# Designing a minibinder against FliW

The binder covers a stretch of Deefgea FliW, a flagellar assembly factor, made of exposed strands and the loops beside them. This surface mixes nonpolar side chains with charged ones and offers backbone groups for hydrogen bonding.

Target sequence: MQVFQSRFGQIEVDPDTIIHFPLGIPGFEDCKNYKLLHEESQDPQVLWLQSLDDSAAMFTLIEAERLGLNYMLTLSDEECDLIELKNAEDAKLFLILSRPDGSQISANTRAPLVINLQSRKGLQKLDVKADIVFRNT

Starting 90-residue minibinder: GEEDIEEEELRFRQGDREVVTITRRNKKTNRYSATARLAGSDDVLEIDFDPEKDREKVKEFARRVKEKFGVFFPPFLILPPEYFKIKPFD

The predicted pose of the binder on its target:
Amino acid sequence: MQVFQSRFGQIEVDPDTIIHFPLGIPGFEDCKNYKLLHEESQDPQVLWLQSLDDSAAMFTLIEAERLGLNYMLTLSDEECDLIELKNAEDAKLFLILSRPDGSQISANTRAPLVINLQSRKGLQKLDVKADIVFRNT
Amino acid sequence: GEEDIEEEELRFRQGDREVVTITRRNKKTNRYSATARLAGSDDVLEIDFDPEKDREKVKEFARRVKEKFGVFFPPFLILPPEYFKIKPFD
């Protein structure tokens, strides 16, 4: 266990559970190491992706499937290699929530995070179109 | 009185639908009351809760909102973040 500072105070992190973003997240490219946190619940609705490189950097996430959106994404071979994705079922999609005007909360449906839970590596896929299905076979 | 009440409206857009919440906090008692509805609808779900004691009631409310309106309802729309307990996702 290793101790880090977070937006929720001090947290203990098992190094084997750290999620690595090889390219960072756009706008936060220097933050490559993250811990995923969730609310205490048997069925957590909200997660947080806490940077371990900058304690002030944290993203509020929801799983894309919880919005009931019919998301179909295909990663390129390069994207799959980047996050070591071998089986499609190992990838989970998360959406970053933001408050662009203080009273409205918005999910970034055009740029989901793709996290491989087996390799513990992720990326943000930009410019996703809701009506386009990409297959990489 | 009304000077003891804090009120906040939040909107959460989900595709072509939007959930609107209005949350009222009594500053003296720290009791909360909140409503949730779809934008453009008269159908409203209501809850009264103590944010320290009624966390399970808030979670049940989120399930009721999903069942009635078919939308995802993150609890932070009505429950301040300082009342969440946080767990590592392993």

At the start, the binder's first strand pairs with the backbone of target S103 and I105, while its tail runs along target L36 to E40. Between them, binder F72 and F76 meet a largely nonpolar patch. Nothing here is measured: all structures and changes in binding come from computation. Each variant is built on, and compared with, the best design so far, called the current lead.

## K87R and D90Y

Problem: What happens when the binder's tail takes both K87R and D90Y?

Solution: The result is a predicted loss. K87 pairs with the backbone of target H38, and D90 forms a salt bridge with target K35. Tyrosine cannot keep that charge pairing, but the variant has no reliable modelled placement, and neither mutation can be singled out.

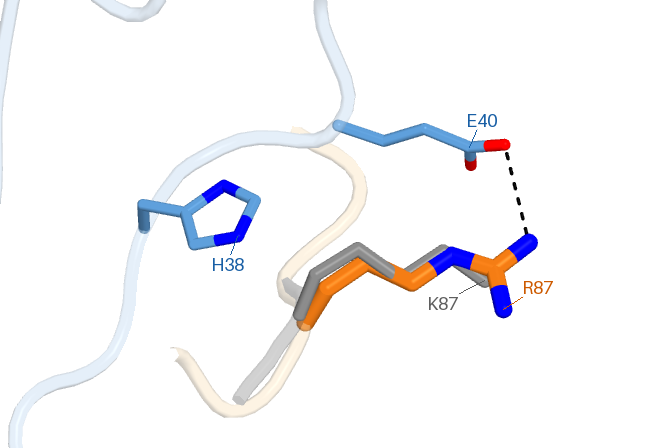
K87R beside target H38 and E40, with the old side chain gray, the new one orange and target residues blue. Here and below, any dashes link polar atoms that lie close in one sampled model; some don't hold up in repeat predictions, and the text doesn't count them.

## R11A

Problem: How does the binder's first strand respond to R11A?

Solution: Predicted binding weakens. R11 bonds through its backbone to target S103 and I105 and rests against Q104. Alanine could keep those bonds, yet its placement is uncertain, suggesting that the longer side chain supports this strand.

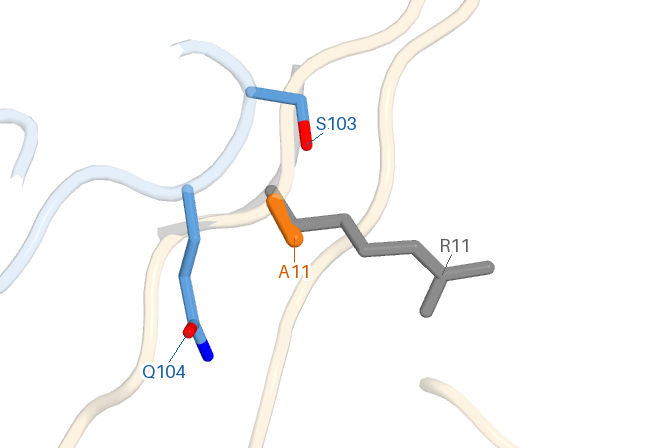
R11A with target S103 and Q104.

## F72Y

Problem: What does adding a hydroxyl through F72Y do in this binder loop?

Solution: The prediction hardly moves, so F72 stays. Both rings touch target Q45, I62, R66 and L67. Tyrosine adds a hydrogen bond to the Q45 backbone, which may only repay the cost of taking its hydroxyl out of water.

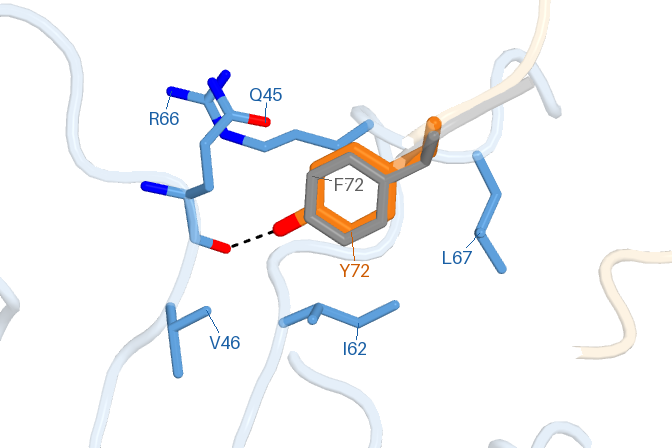
F72Y among target Q45, V46, I62, R66 and L67.

## F89W

Problem: How does a larger ring, F89W, fare near the binder's end?

Solution: There is no clear predicted change, and F89 remains. Tryptophan keeps the contacts with target L36, H38 and L47 but drops a backbone hydrogen bond to K35. The extra bulk finds no new partner.

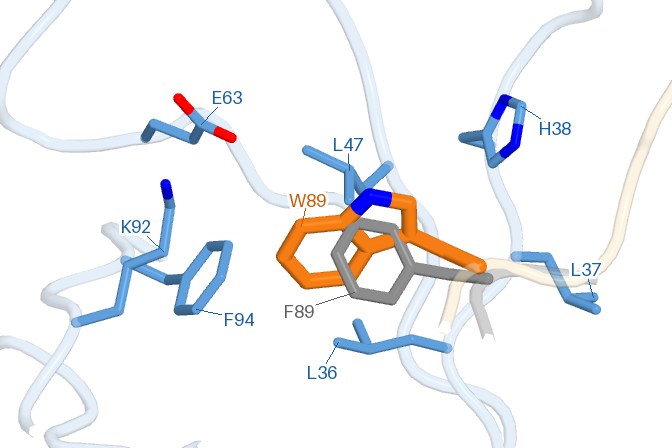
F89W with nearby target residues, including L36, H38 and L47.

## I86F

Problem: What follows from I86F in the tail's strand?

Solution: This brings a predicted loss. I86 nestles against target F8, L37 and W48. The phenylalanine variant cannot be placed with confidence, perhaps because a rigid ring fits this site less well than a compact, branched chain.

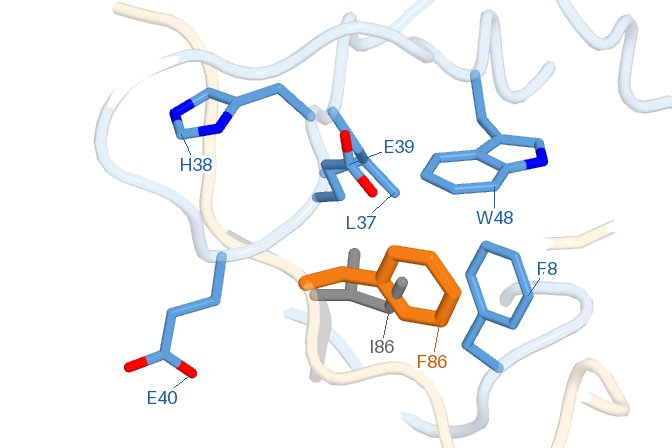
I86F near target F8, L37 and W48.

## E9R

Problem: What does the charge reversal E9R do in the first strand?

Solution: Binding is predicted to suffer. E9 only grazes target S103, and the arginine variant has no dependable placement. The contacts do not explain the loss.

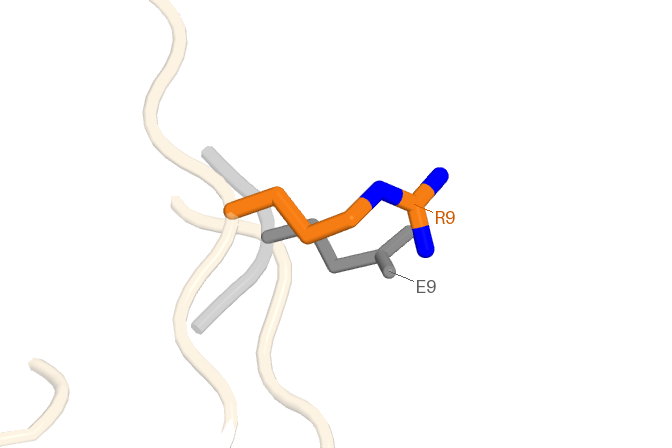
E9R, with no target residue close enough to be drawn.

## K85R and D90N

Problem: How do K85R and D90N fare together in the tail?

Solution: They give a predicted gain and enter the current lead. Like lysine, R85 lies against target E40 and pairs with its backbone. N90 replaces the salt bridge to target K35 with a hydrogen bond, keeping its contacts with T17 and R120. Binder F12 loses touch with target L97. These shifts do not explain the gain or assign credit, though the salt bridge appears dispensable.

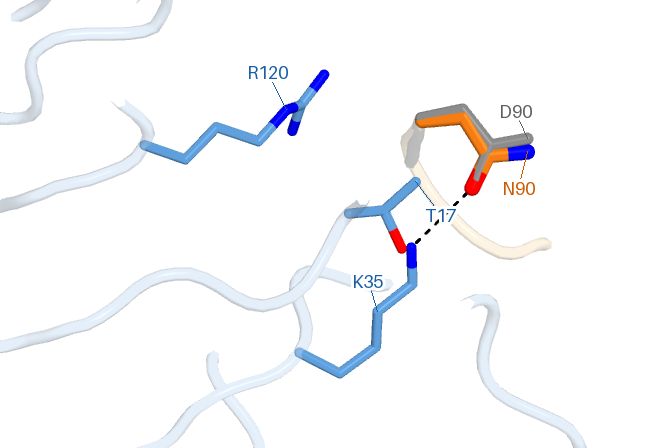
D90N with target T17, K35 and R120.

## L10F and F72V

Problem: What comes of enlarging one nonpolar binder residue, L10F, while shrinking another, F72V?

Solution: A large predicted loss follows, with no trustworthy placement. L10 touches target R99 and S103, while F72 spans Q45, I62, R66 and L67. Valine may be too short, or the new ring at 10 may crowd its neighbors; the pair leaves this unresolved.

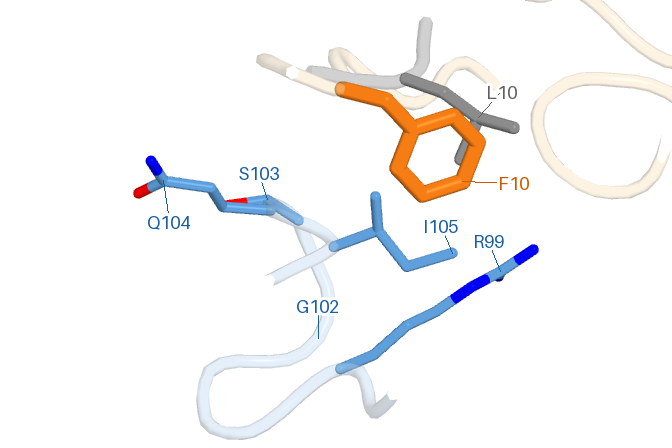
L10F near target R99, S103 and I105.

## F89L

Problem: What happens when F89L removes the ring near the binder's end?

Solution: Predicted binding holds level, and F89 is retained. Leucine keeps the backbone bonds and still touches target L36 and H38, but misses L47 and L117. Elsewhere, binder F12 regains target L97 as binder L10 leaves target R99. A ring seems optional here.

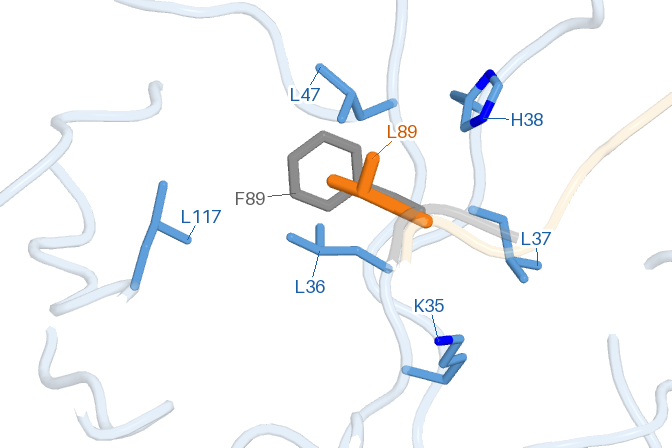
F89L with target K35, L36, L37, H38, L47 and L117.

## K59Y and P81L

Problem: What is the effect of K59Y in the binder's helix with P81L in a loop?

Solution: The pair earns a predicted gain and joins the current lead. K59 only brushes target E40 and S41, whereas Y59 lies against E39 and S41. P81 has no lasting contact, but L81 reaches target F8 and W48. Binder F84 also picks up target E39. Burying more surface plausibly helps, though each mutation's share is unknown.

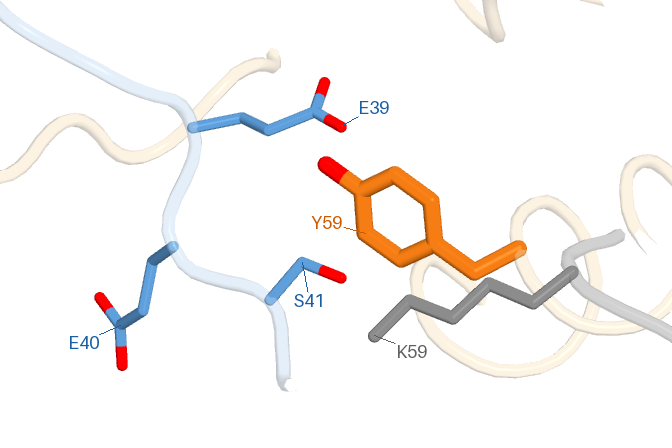
K59Y beside target E39, E40 and S41.

## R11Y and R85N

Problem: How does the binder respond when R11Y and R85N replace two arginines?

Solution: The outcome is a predicted loss. Both positions keep their backbone pairing. Y11 adds contact with target S103 and Q104, N85 adds a hydrogen bond to target E40, and binder Y59 gains one to target E39. These contacts do not account for the decline; losing positive charge, particularly near the glutamates, might.

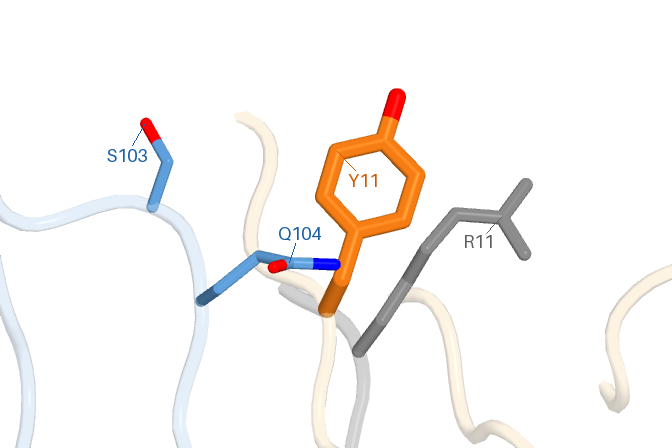
R11Y with target S103 and Q104.

## K87M

Problem: What does removing a charge with K87M do to the tail's strand?

Solution: The prediction is essentially unchanged, so K87 stays. Methionine preserves the backbone pairing with target H38 and the contact with H38 and E40, suggesting that the charge is unnecessary. Elsewhere, binder K66 comes near the similarly charged target R66.

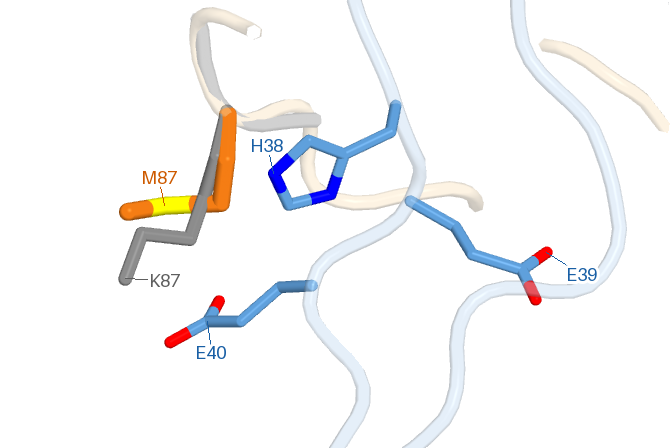
K87M beside target H38, E39 and E40.

## F89Y

Problem: How does F89Y, which adds a hydroxyl to the ring, compare?

Solution: It yields a predicted gain and is carried forward. Tyrosine keeps target L36, L37, H38 and L47, adds L117 and hydrogen-bonds to K92, while giving up the backbone bond to K35. Binder L81 also reaches target M58. Since tryptophan and leucine make little difference, the hydroxyl may matter more than size.

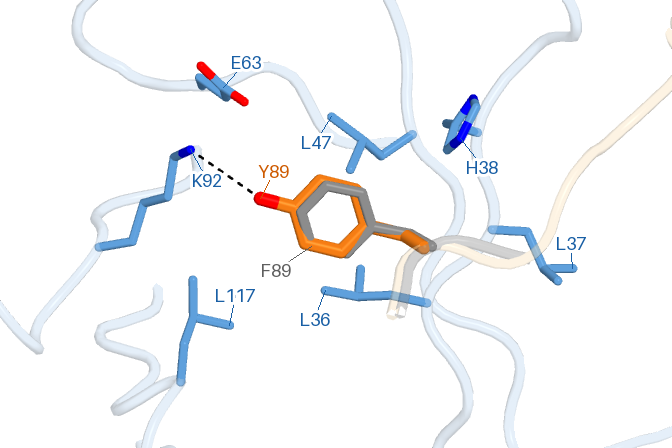
F89Y with surrounding target residues, including L36, L47, K92 and L117.

## I86Y

Problem: What does I86Y do in the tail's strand?

Solution: Predicted binding declines. Tyrosine keeps target F8, L37 and W48 and adds I11, but binder F84 loses target E39. Together with I86F, this suggests that a ring here disturbs the tail's fit.

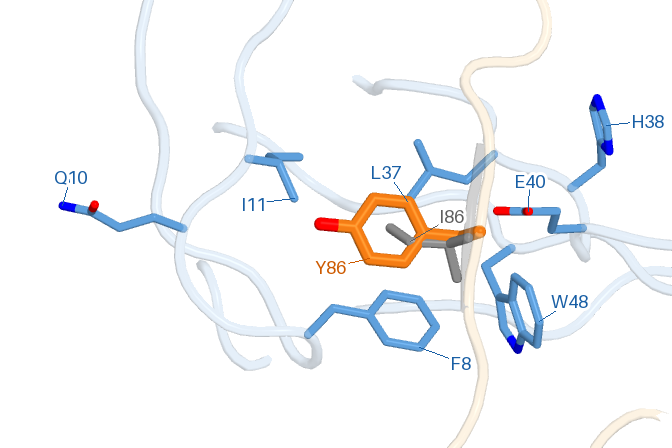
I86Y with nearby target residues, including F8, I11, L37 and W48.

## F76I

Problem: How does the binder loop take the smaller side chain of F76I?

Solution: A predicted gain makes this variant the current lead. F76 touches target V46, T60, L97 and I105, while isoleucine keeps only V46. The contacts alone do not explain the improvement; the smaller residue may let the loop settle more comfortably.

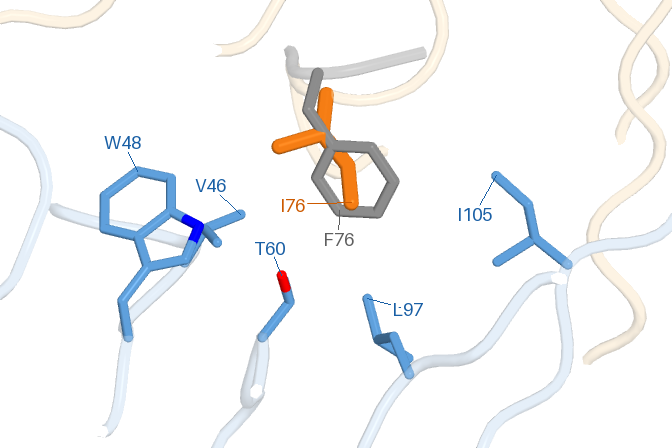
F76I among target V46, W48, T60, L97 and I105.

## I76A

Problem: What happens when I76A trims the same position further?

Solution: The predicted loss is large. Alanine gives up target V46 and makes no steady contact in its place. With isoleucine ahead of both phenylalanine and alanine, the site seems to suit a medium nonpolar side chain.

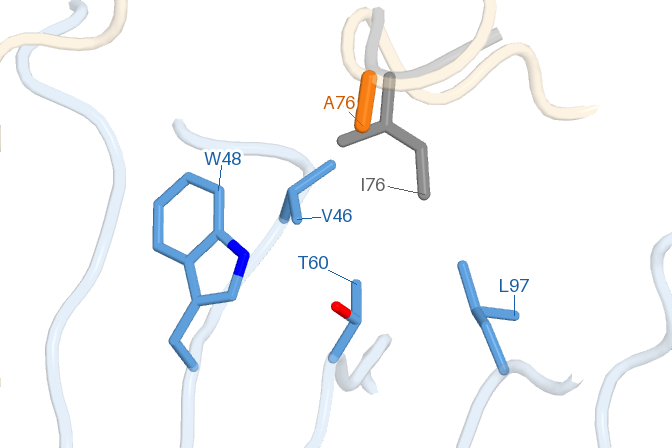
I76A near target V46, W48, T60 and L97.

## F84M and K87E

Problem: How do F84M and K87E fare together in the tail?

Solution: They produce a predicted loss. M84 keeps target W48 but loses E39, and E87 retains its contacts while placing a negative charge near target E40. Binder L10, L81 and Y89 each shed some contact, although binder I86 gains target H38. Repulsion and looser packing could both contribute, and their effects cannot be separated.

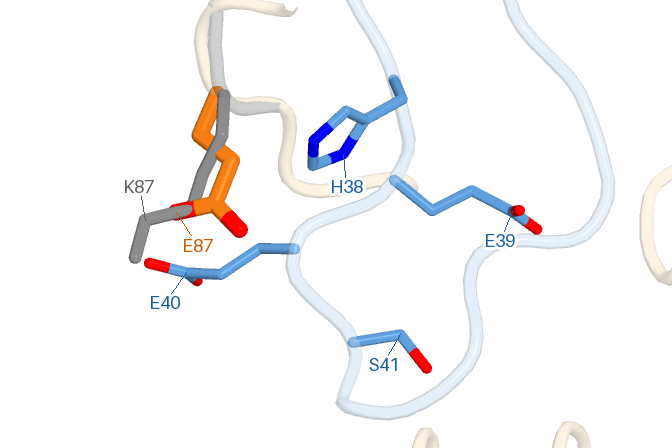
K87E beside target H38, E39, E40 and S41.

## The final design

The best design overall carries K59Y, F76I, P81L, K85R, F89Y and D90N. It shows a large predicted gain over the start, with a confidently modelled interface.

Final sequence: GEEDIEEEELRFRQGDREVVTITRRNKKTNRYSATARLAGSDDVLEIDFDPEKDREKVYEFARRVKEKFGVFFPPILILPLEYFRIKPYN

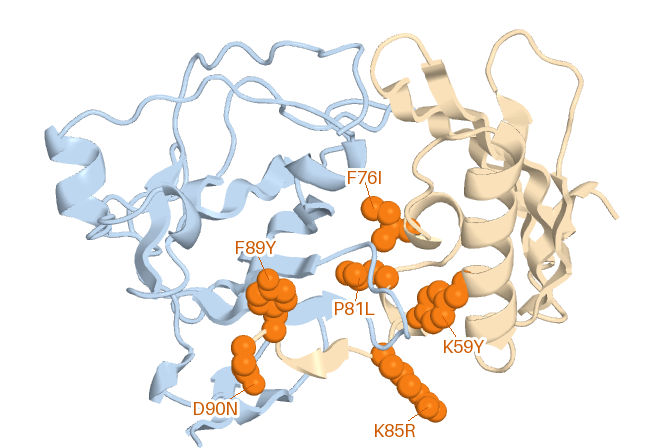
The final complex, with the target pale blue, the binder pale orange and side chains that differ from the start as orange spheres.

## What FliW wants from a binder

The predictions favor backbone pairing at both ends of the binder: R11 with target S103 and I105, and R85, K87 and Y89 with target E40, H38 and L36.

They also favor well-fitted nonpolar side chains. Binder I86 and L81 cover target F8 and W48, I76 meets target V46, and phenylalanine or tyrosine at 72 spans target I62 and L67. Tyrosine does best of the residues tried at 89, although its bond to target K92 is absent from the final model. Y59 with L81, and R85 with N90, are supported only as pairs.

The predictions argue against rings at binder position 86, alanine at 11 or 76, and arginine at 9. With less certainty, because these changes come in pairs, they discourage an acid at 87, a small residue at 72, and replacing both R11 and R85. Added contacts alone are a poor guide on this surface, where predicted binding seems to depend more on fit.